Designing a minibinder against a bacterial Lrp/AsnC family regulator

The target is a leucine-responsive transcriptional regulator of the bacterial Lrp/AsnC family, and its site poses a mixed chemical problem. An exposed strand offers backbone hydrogen bonds, while the surface beside it interleaves hydrophobic side chains with acidic and basic ones. A binder must cover the greasy parts without stranding charges away from water.

Target sequence: MDTIDRQILRELQRNARITNEELAEKVHLSPSPCLRRVRKLEANGLIEGYSAKVNQEACGLAMNVFVSVRLEKPEEHIIRHFEEAVATLDEIIECYLIAGNRDYLLRVVAADLKDYERFIRERFSKVPGIDSIESSFAFGHVKQQAGLPL

Starting binder: GDEEKRRELEEVLKEPGPINEFLRQLLEVLIENEREGKDDLTVIIRYNGEEVKARTAREFVDAMKIYVPKGGFTVSILIRMN

Predicted starting complex, target first:
């Protein structure tokens, strides 16, 4: 990945709806070689995709809950079942494997504490192999979606 | 009773706001959990590098009376799922 590719990625992180002509101008290329670079970045997986950023509060999902999950036993079949189950729960928008004494860190979105408790009791509780969770509740963002520092 | 716990929490919280509304909801979650005979929730209050655990609504309200005036604390909920 060269300096031009980094510049392309930076611009696309800021505005993915930028036209190829505008992008080419910003990175000092003609439109054709610029488009080829973008297609290469898509093909090699450096650009994983494009999506809209959605306002959580406006959609009634203003609470972010960061959930540390401890599994009962760190066995492969328990891990596999947990990860498969998490993939089906849309309320869980991020799941990280964590180094240390915690097994996973989740980001769960909810309207409020009652909504979160209902999700835990009625849906997440059915995921096999969980020993305990610790939920930390976040209200608002001090800094949001700043992109990668390329 | 439960109304006393609610009143005591309101005396401490004073102003509206999302954090204070969350703390009110947490009290209700603890009250409901106790009425259902469950002991699977622990509120963890962290202040100045130390942890204080509240396993009952009474303990939670008593902790809030201490830590809300001080500020600078965090709250998390430990849930035993087994």
């Amino acid at each position: 990945m060269d300096t031009i590719d980094r510049q392309i990625l930076r611009e696309l992180q800021r505005n993915a709806r930028i036209t190829n002509e505008e992008l080419a101008e910003k990175v000092h290329l003609s439109p054709s070689p610029c488009l080829r670079r973008v297609r290469k970045l898509e093909a090699n997986g450096l650009i994983e995709g494009y999506s809209a950023k959605v306002n959580q509060e406006a959609c009634g999902l203003a609470m972010n809950v960061f959930v540390s999950v401890r599994l009962e036993k760190p066995e492969e079949h328990i891990i596999r079942h947990f990860e498969e189950a998490v993939a089906t729960l849309d309320e869980i928008i991020e799941c990280y494997l964590i180094a240390g004494n915690r097994d996973y860190l989740l980001r769960v979105v909810a309207a409020d504490l009652k909504d979160y408790e209902r999700f835990i009791r009625e849906r997440f509780s059915k995921v096999p192999g969980i020993d305990s969770i610790e939920s930390s509740f976040a209200f608002g963002h001090v800094k949001q979606q700043a992109g990668l520092p390329l | 009773g439960d109304e006393e716990k609610r009143r005591e929490l309101e005396e401490v919280l004073k102003e509206p706001g999302p954090i204070n509304e969350f703390l009110r909801q947490l009290l209700e979650v603890l009250i409901e959990n106790e009425r259902e005979g469950k002991d699977d929730l622990t509120v963890i209050i962290r202040y100045n590098g130390e942890e204080v655990k509240a396993r009952t609504a009474r303990e939670f309200v008593d902790a809030m009376k201490i830590y809300v005036p001080k500020g600078g604390f965090t709250v998390s909920i430990l849930i035993r799922m087994n």

All structures and binding changes here come from computation on predicted interfaces, not from measurement. Each design adds substitutions to the parent sequence, the best binder up to that point, and is compared with it. The binder has 82 residues, so higher numbers always belong to the target; lower-numbered target residues are marked as such.

1. Q: Loop residue Asp40 forms a salt bridge with Arg121, and the terminal Asn82 brushes the target's Glu72, Ile130 and Asp131. Is Asp40Gln+Asn82Ala worth synthesizing for tighter binding? A: Probably not; predicted binding looks unchanged. Ala82 rests against the target's Glu72 and Asp131, making a backbone hydrogen bond to the latter. Gln40 finds no lasting partner, Asn33 loses its bond to Arg121, and Leu78 leaves Glu134. Gains and losses may cancel.

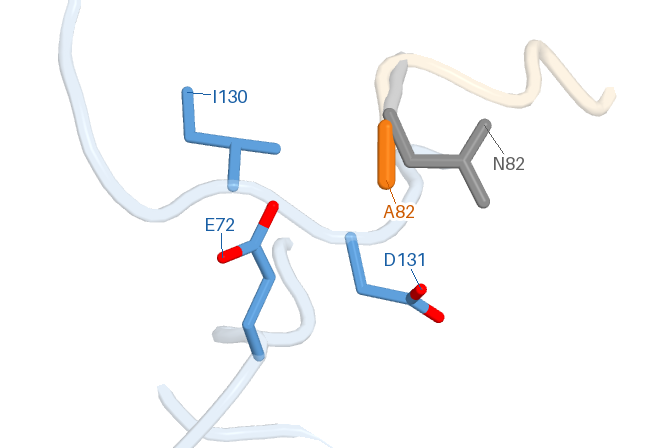
Asn82Ala near the target's Glu72, Ile130 and Asp131, with the old side chain gray, the new one orange and target residues blue. In every panel, a dashed line is a polar contact in that particular model; some don't hold up in repeat predictions, and the text doesn't count them.

2. Q: Gln25, on the binder's second helix, touches Leu113 and hydrogen-bonds to its backbone, while Arg80, on the third strand, skims Asp131 and Ser132. Could Gln25Tyr+Arg80Glu give a tighter hold? A: No, the predicted hold is looser. Tyr25 meets Leu113 and Lys114 and bonds to Glu117, but the backbone bond disappears. Leu26 and Val29 leave Leu113, and Asn33 releases Arg121. The bulky ring may displace the helix, although Glu80, still skimming the same residues, brings a negative charge near Asp131.

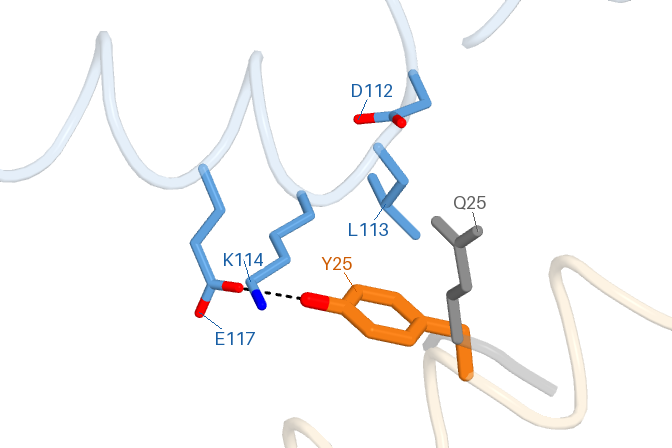
Gln25Tyr beside target Asp112, Leu113, Lys114 and Glu117.

3. Q: Arg46, on the first strand, pairs with Glu134. Met81, just past the third strand, nestles among Ile120, Phe124, Ser125 and Ile130 through Ile133. What does Arg46Tyr+Met81Val do to binding? A: It weakens predicted binding. Tyr46 replaces the salt bridge with a hydrogen bond. Val81 keeps the backbone bond to Asp131 but no longer reaches Ile120, Phe124, Ser125 or Ser132, and Ile79 loses side-chain contact with Ile133. Either the lost charge pair or the shorter side chain could be responsible.

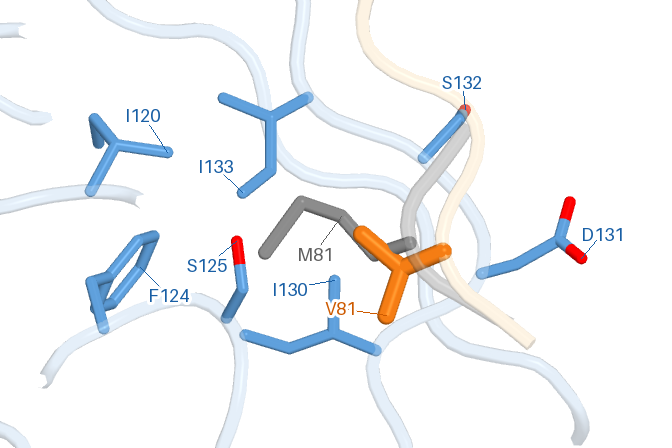
Met81Val among target Ile120, Phe124, Ser125, Ile130 and Ile133.

4. Q: Ile77, on the third strand, lies against Phe137 and shares a backbone hydrogen bond with Ser135. Is Ile77Arg worse at binding than the parent sequence? A: Yes, it is predicted to be worse. Arg77 keeps both contacts and adds a salt bridge to Glu117, while Met81 loses Phe124. Taking a charge out of water beside a hydrophobic surface probably costs more than the bridge repays.

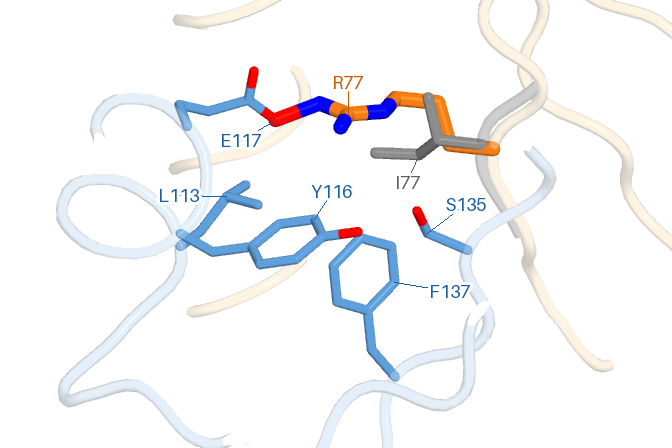
Ile77Arg with target Leu113, Tyr116, Glu117, Ser135 and Phe137.

5. Q: On the second helix, Phe22 covers Leu113, Phe137 and Phe139, and Val29 touches Leu113 and Glu117. Is Phe22Leu+Val29Ile worth making for tighter binding? A: No, the model expects it to bind worse. Both replacements keep their partners, though Leu78 loses Glu134 and Met81 loses Ser132. Leucine may fill the aromatic patch less fully than a ring, but the contacts do not settle the cause.

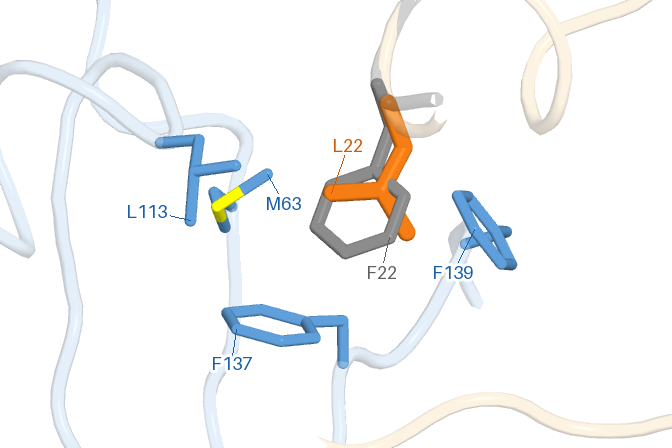
Phe22Leu against the target's Met63, Leu113, Phe137 and Phe139.

6. Q: Asn33, farther along that helix, hydrogen-bonds to Arg121. Could Asn33Tyr tighten the binder's hold? A: Yes, a tighter hold is predicted. Tyr33 switches to Glu117, lying against it and forming a hydrogen bond. Tyrosine probably suits this polar spot because its ring covers surface while its hydroxyl can satisfy a carboxylate. This design becomes the parent sequence.

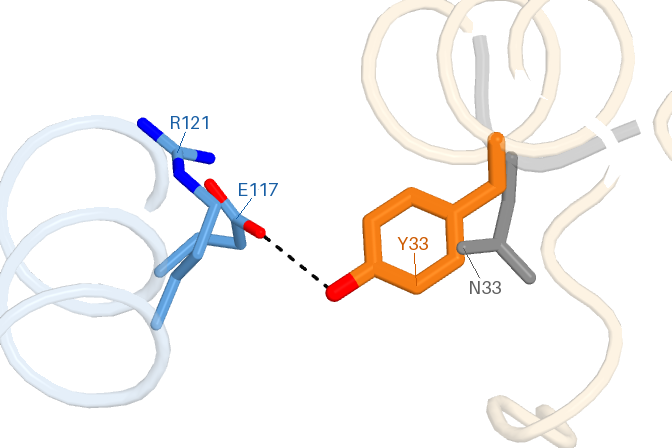
Asn33Tyr with target Glu117 and Arg121.

7. Q: Helix residue Leu26 touches Leu113, and strand residue Leu78 lies against Glu134. What does Leu26Val+Leu78Lys do to binding? A: Nothing notable; computed binding holds steady. Val26 still reaches Leu113, which Ile77 now touches too. Lys78 only grazes Ser132, Ile133 and Glu134 and forms no salt bridge. The hydrophobic cover on Leu113 seems to be preserved.

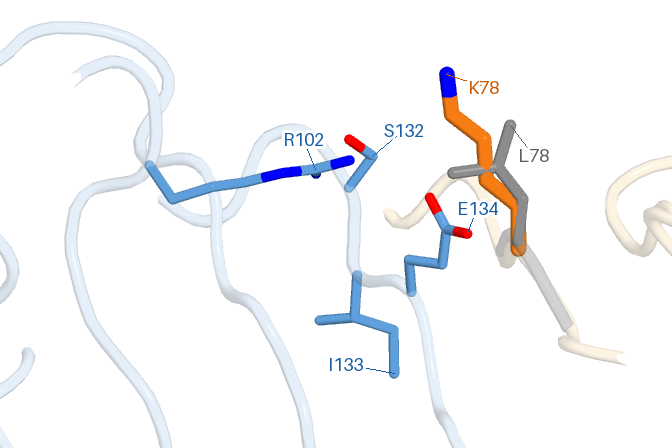
Leu78Lys near target Arg102, Ser132, Ile133 and Glu134.

8. Q: Gln25 bonds to the Leu113 backbone, and loop residue Lys38 sits near the like-charged Arg121. Does Gln25Lys+Lys38Glu bind worse than the parent sequence? A: Yes, worse in the model. Lys25 loses the hydrogen bond and only brushes Leu113. Glu38 makes no stable contact, although the binder's Glu36 now pairs with Arg121. As in design 2, losing glutamine's bond is a plausible cause, but neither design isolates it.

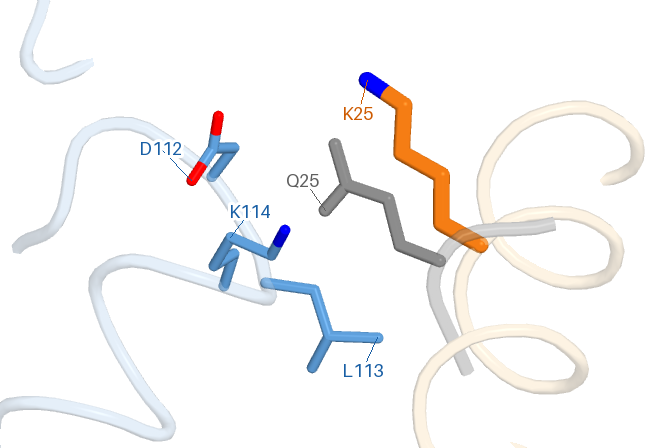
Gln25Lys beside target Asp112, Leu113 and Lys114.

9. Q: Leu26 makes a nonpolar contact with Leu113. Is Leu26Lys worth synthesizing for tighter binding? A: No, it is predicted to bind far worse. The model cannot place this binder on the target reliably, so no new contacts can be described. A charge in this hydrophobic spot probably disrupts the interface or the binder's own packing.

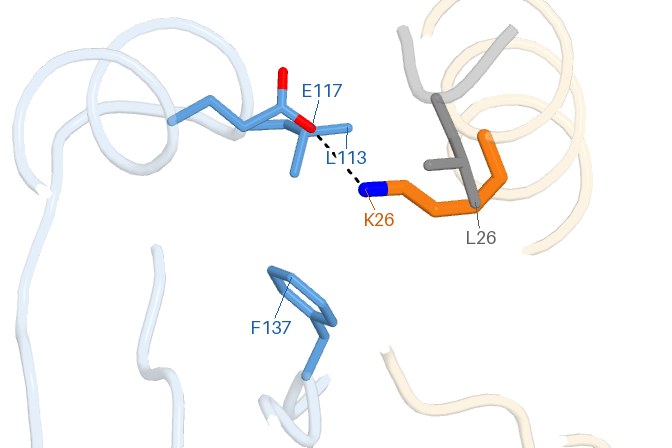
Leu26Lys with target Leu113, Glu117 and Phe137.

10. Q: Phe22 spans Leu113, Phe137 and Phe139, while Arg80 skims Asp131 and Ser132. Could Phe22Ile+Arg80Gly give a firmer hold? A: No, the computed hold is much looser. Ile22 keeps both phenylalanines and reaches the target's Met63, but gives up Leu113. Gly80 only brushes Asp131. A smaller side chain on the hydrophobic patch and a flexible glycine in the pairing strand could both contribute.

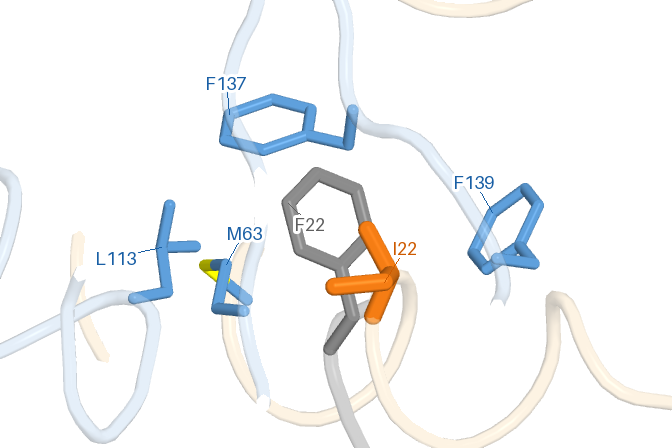
Phe22Ile against the target's Met63, Leu113, Phe137 and Phe139.

11. Q: Ile44, on the first strand, grazes Glu134, which Leu78 contacts more fully. What does Ile44Tyr+Leu78Ile do to binding? A: It greatly weakens predicted binding. Ile78 still meets Glu134, and Tyr44 has no consistent target contact. Such small differences do not explain so large a drop; the tyrosine may disturb the binder's own sheet.

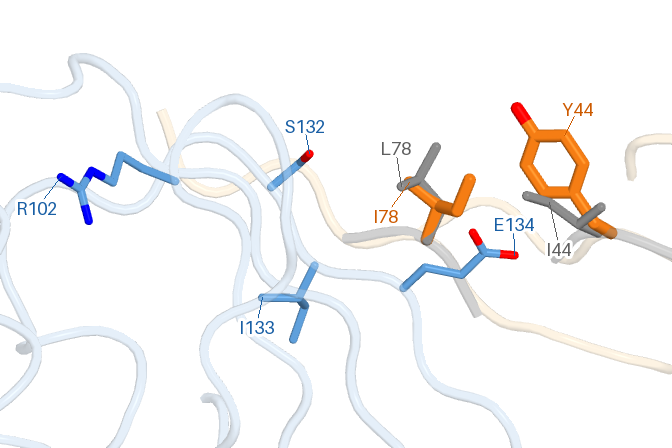
Ile44Tyr+Leu78Ile near target Arg102, Ser132, Ile133 and Glu134.

12. Q: Leu26 rests on Leu113, and Leu78 on Glu134. Is Leu26Trp+Leu78Gly a poorer binder than the parent sequence? A: Yes, far poorer by prediction. Trp26 reaches Leu113 and Phe137, but Gln25 loses its bond to Leu113, Val29 leaves that residue, and Tyr33 no longer lies against Glu117. Gly78 hardly meets the target, though Ile44 now contacts Glu134. Tryptophan may wedge the helix away while glycine loosens the strand.

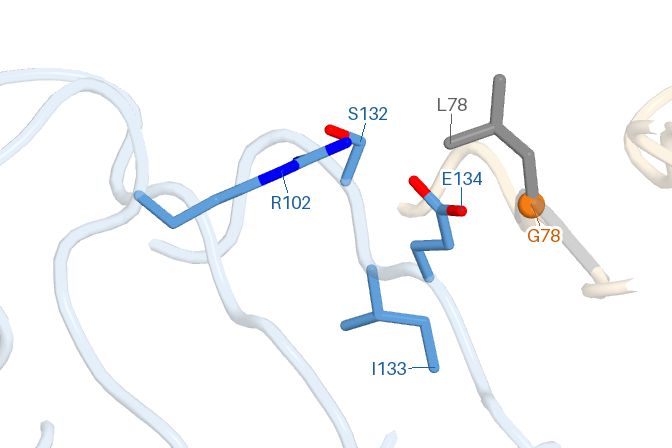
Leu78Gly near target Arg102, Ser132, Ile133 and Glu134.

13. Q: In the parent sequence, helix residue Ile19 just brushes Phe139, and Leu78 lies against Glu134. Is Ile19Val+Leu78Arg worth making for tighter binding? A: Probably not; modelled binding is about the same. Val19 settles against Phe139, and Arg78 forms a salt bridge with Glu134. The new charge pair may only replace what leucine's contact provided.

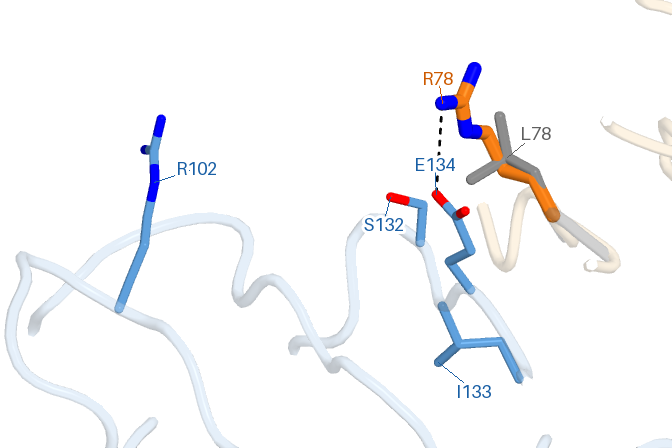
Leu78Arg near target Arg102, Ser132, Ile133 and Glu134.

14. Q: Pro18, early in the second helix, grazes Phe139, and Ile77 contacts Ser135 and Phe137. Could Pro18Tyr+Ile77Arg tighten the hold? A: No, a far looser hold is predicted. Tyr18 lies against Phe139, Arg77 again pairs with Glu117, and Glu36 pairs with Arg121, but Ile79 loses side-chain contact with Ile133. Design 4 suggests that arginine explains part of the decline; removing proline may also unsettle the start of the helix.

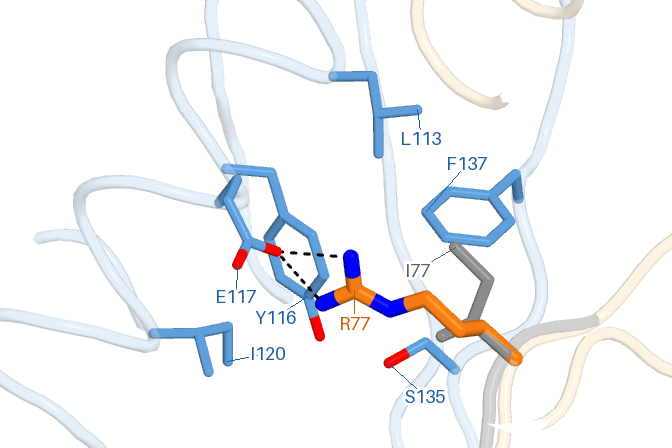
Ile77Arg with target Leu113, Glu117, Ile120, Ser135 and Phe137.

15. Q: Leu26 touches Leu113, while Glu32, on the same helix, has no regular target partner. What does Leu26Ala+Glu32Gln do to binding? A: Very little, according to the model. Ala26 only skims Leu113 and Gln32 only skims Arg121, but Ile77 gains contact with Leu113, as in design 7. Position 26 seems to tolerate smaller nonpolar residues, perhaps because Ile77 compensates.

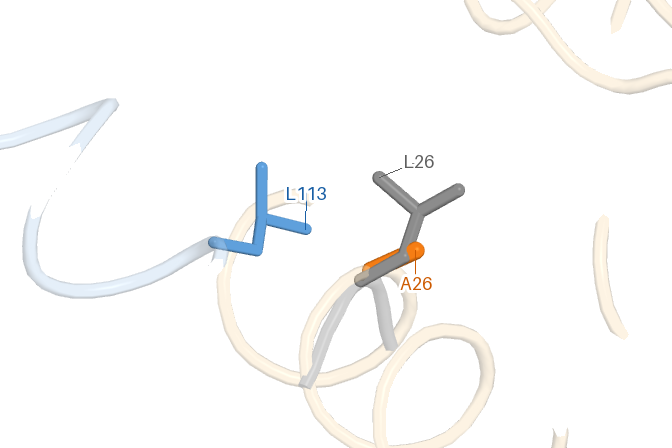
Leu26Ala beside target Leu113.

16. Q: Leu78 lies against Glu134. Is Leu78Arg alone worse at binding than the parent sequence? A: No, the two are predicted to be comparable. The salt bridge to Glu134 forms again, now without a second substitution to confuse the reading. Water competes for exposed charges, which may explain why the pair brings no net benefit.

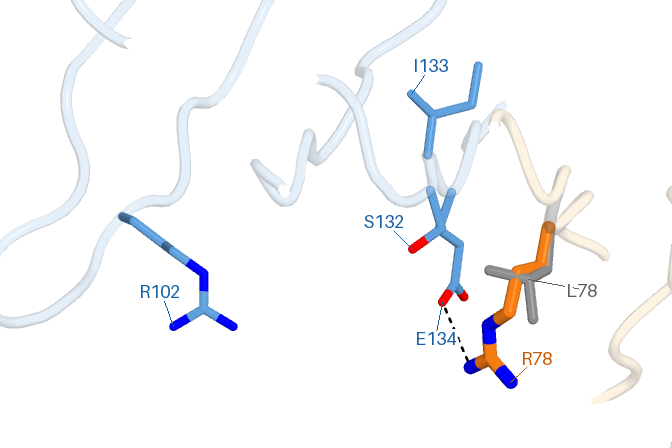
Leu78Arg with target Arg102, Ser132, Ile133 and Glu134.

17. Q: On the third strand, Ile79 touches Ile133 and shares a backbone hydrogen bond with it, while Arg80 skims Asp131 and Ser132. Is Ile79Thr+Arg80Leu worth synthesizing for tighter binding? A: Yes, likely so, since predicted binding improves. Thr79 and Leu80 keep essentially the same contacts, and Val29 regains contact with Glu117. Threonine retains the branched shape that favors strands, but the contacts do not explain the gain or assign it to either substitution. Both pass into the new parent sequence.

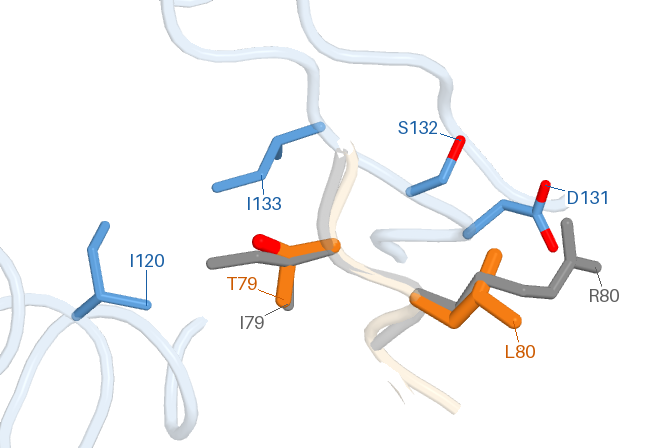
Ile79Thr+Arg80Leu with target Ile120, Asp131, Ser132 and Ile133.

18. Q: In the loop, Lys38 sits near the like-charged Arg121, and Asp40 now has no persistent target contact. Could Lys38Arg+Asp40Asn give a tighter hold? A: Yes, the computed hold is tighter. Arg38 forms a salt bridge with Glu117 and lies against Arg121 despite their shared charge, while Asn40 remains unengaged. Arginine's flat guanidinium group can stack on another while pairing with an acid, a plausible reason here, though Asn40 may also help. Both substitutions join the parent sequence.

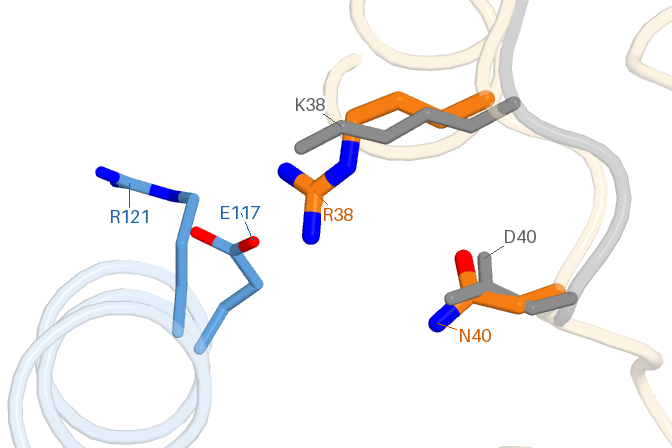
Lys38Arg+Asp40Asn with target Glu117 and Arg121.

19. Q: Leu78 now only grazes Ser132 through Glu134, while Met81 contacts Phe124, Ser125 and Ile130 through Ser132, with a backbone bond to Asp131. What does Leu78Pro+Met81Phe do to binding? A: It sharply weakens predicted binding. Phe81 meets Ile120, Phe124, Ser125 and Ile133, and Leu80 reaches Ile120, but the backbone bonds at positions 79 and 81 both vanish. Gln25 also leaves Asp112, and Arg38 stops lying against Arg121. Proline, lacking a backbone NH, probably distorts the strand, and the rigid phenylalanine may shift it further.

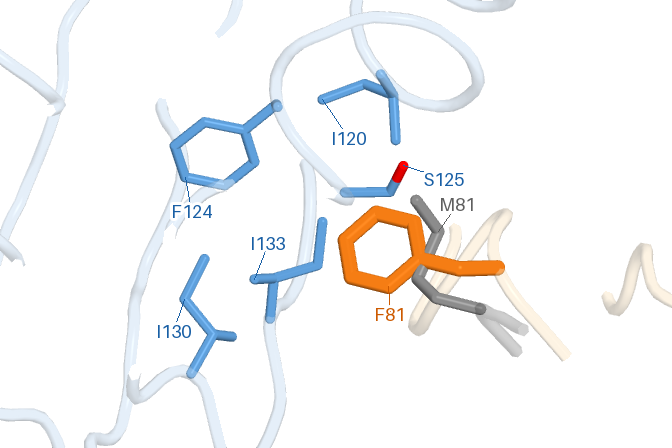
Met81Phe among target Ile120, Phe124, Ser125, Ile130 and Ile133, with the old binder overlaid on the new pose.

The best binder overall is design 18, carrying Asn33Tyr+Lys38Arg+Asp40Asn+Ile79Thr+Arg80Leu. Its interface is modelled with confidence, and it is predicted to bind far better than the starting binder.

Final binder: GDEEKRRELEEVLKEPGPINEFLRQLLEVLIEYEREGRDNLTVIIRYNGEEVKARTAREFVDAMKIYVPKGGFTVSILTLMN

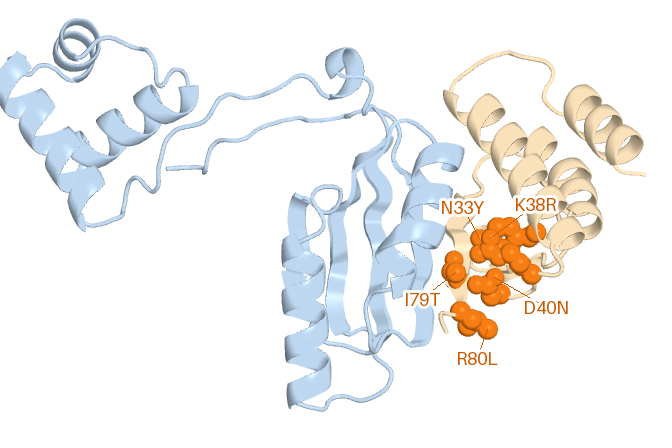
The whole final complex, with the target pale blue, the binder pale orange and side chains that differ from the start as orange spheres.

The predictions favor a binder that pairs a strand with the target's edge, through backbone bonds from positions 77, 79 and 81 to Ser135, Ile133 and Asp131. They favor hydrophobic isoleucine at 77, accommodate threonine at 79 alongside leucine at 80, and lean toward long, flexible methionine at 81. Arg46 and Ser76 supply polar partners for Glu134.

On the helix, they favor nonpolar cover for Leu113, Phe137 and Phe139 from Ile19, aromatic Phe22, Val29 and a small or medium side chain at 26, with Gln25 bonding to the nearby target backbone. Around Glu117 and Arg121, they favor side chains that both cover surface and make polar bonds: tyrosine at 33, and arginine at 38 accompanied by Asn40.

The clearest things to avoid are lysine at 26 and arginine at 77. Evidence from paired substitutions also argues against glycine or proline in the pairing strand, bulky rings at 26 or 44, and replacing Phe22, Gln25 or Met81. An extra salt bridge alone does not guarantee better predicted binding.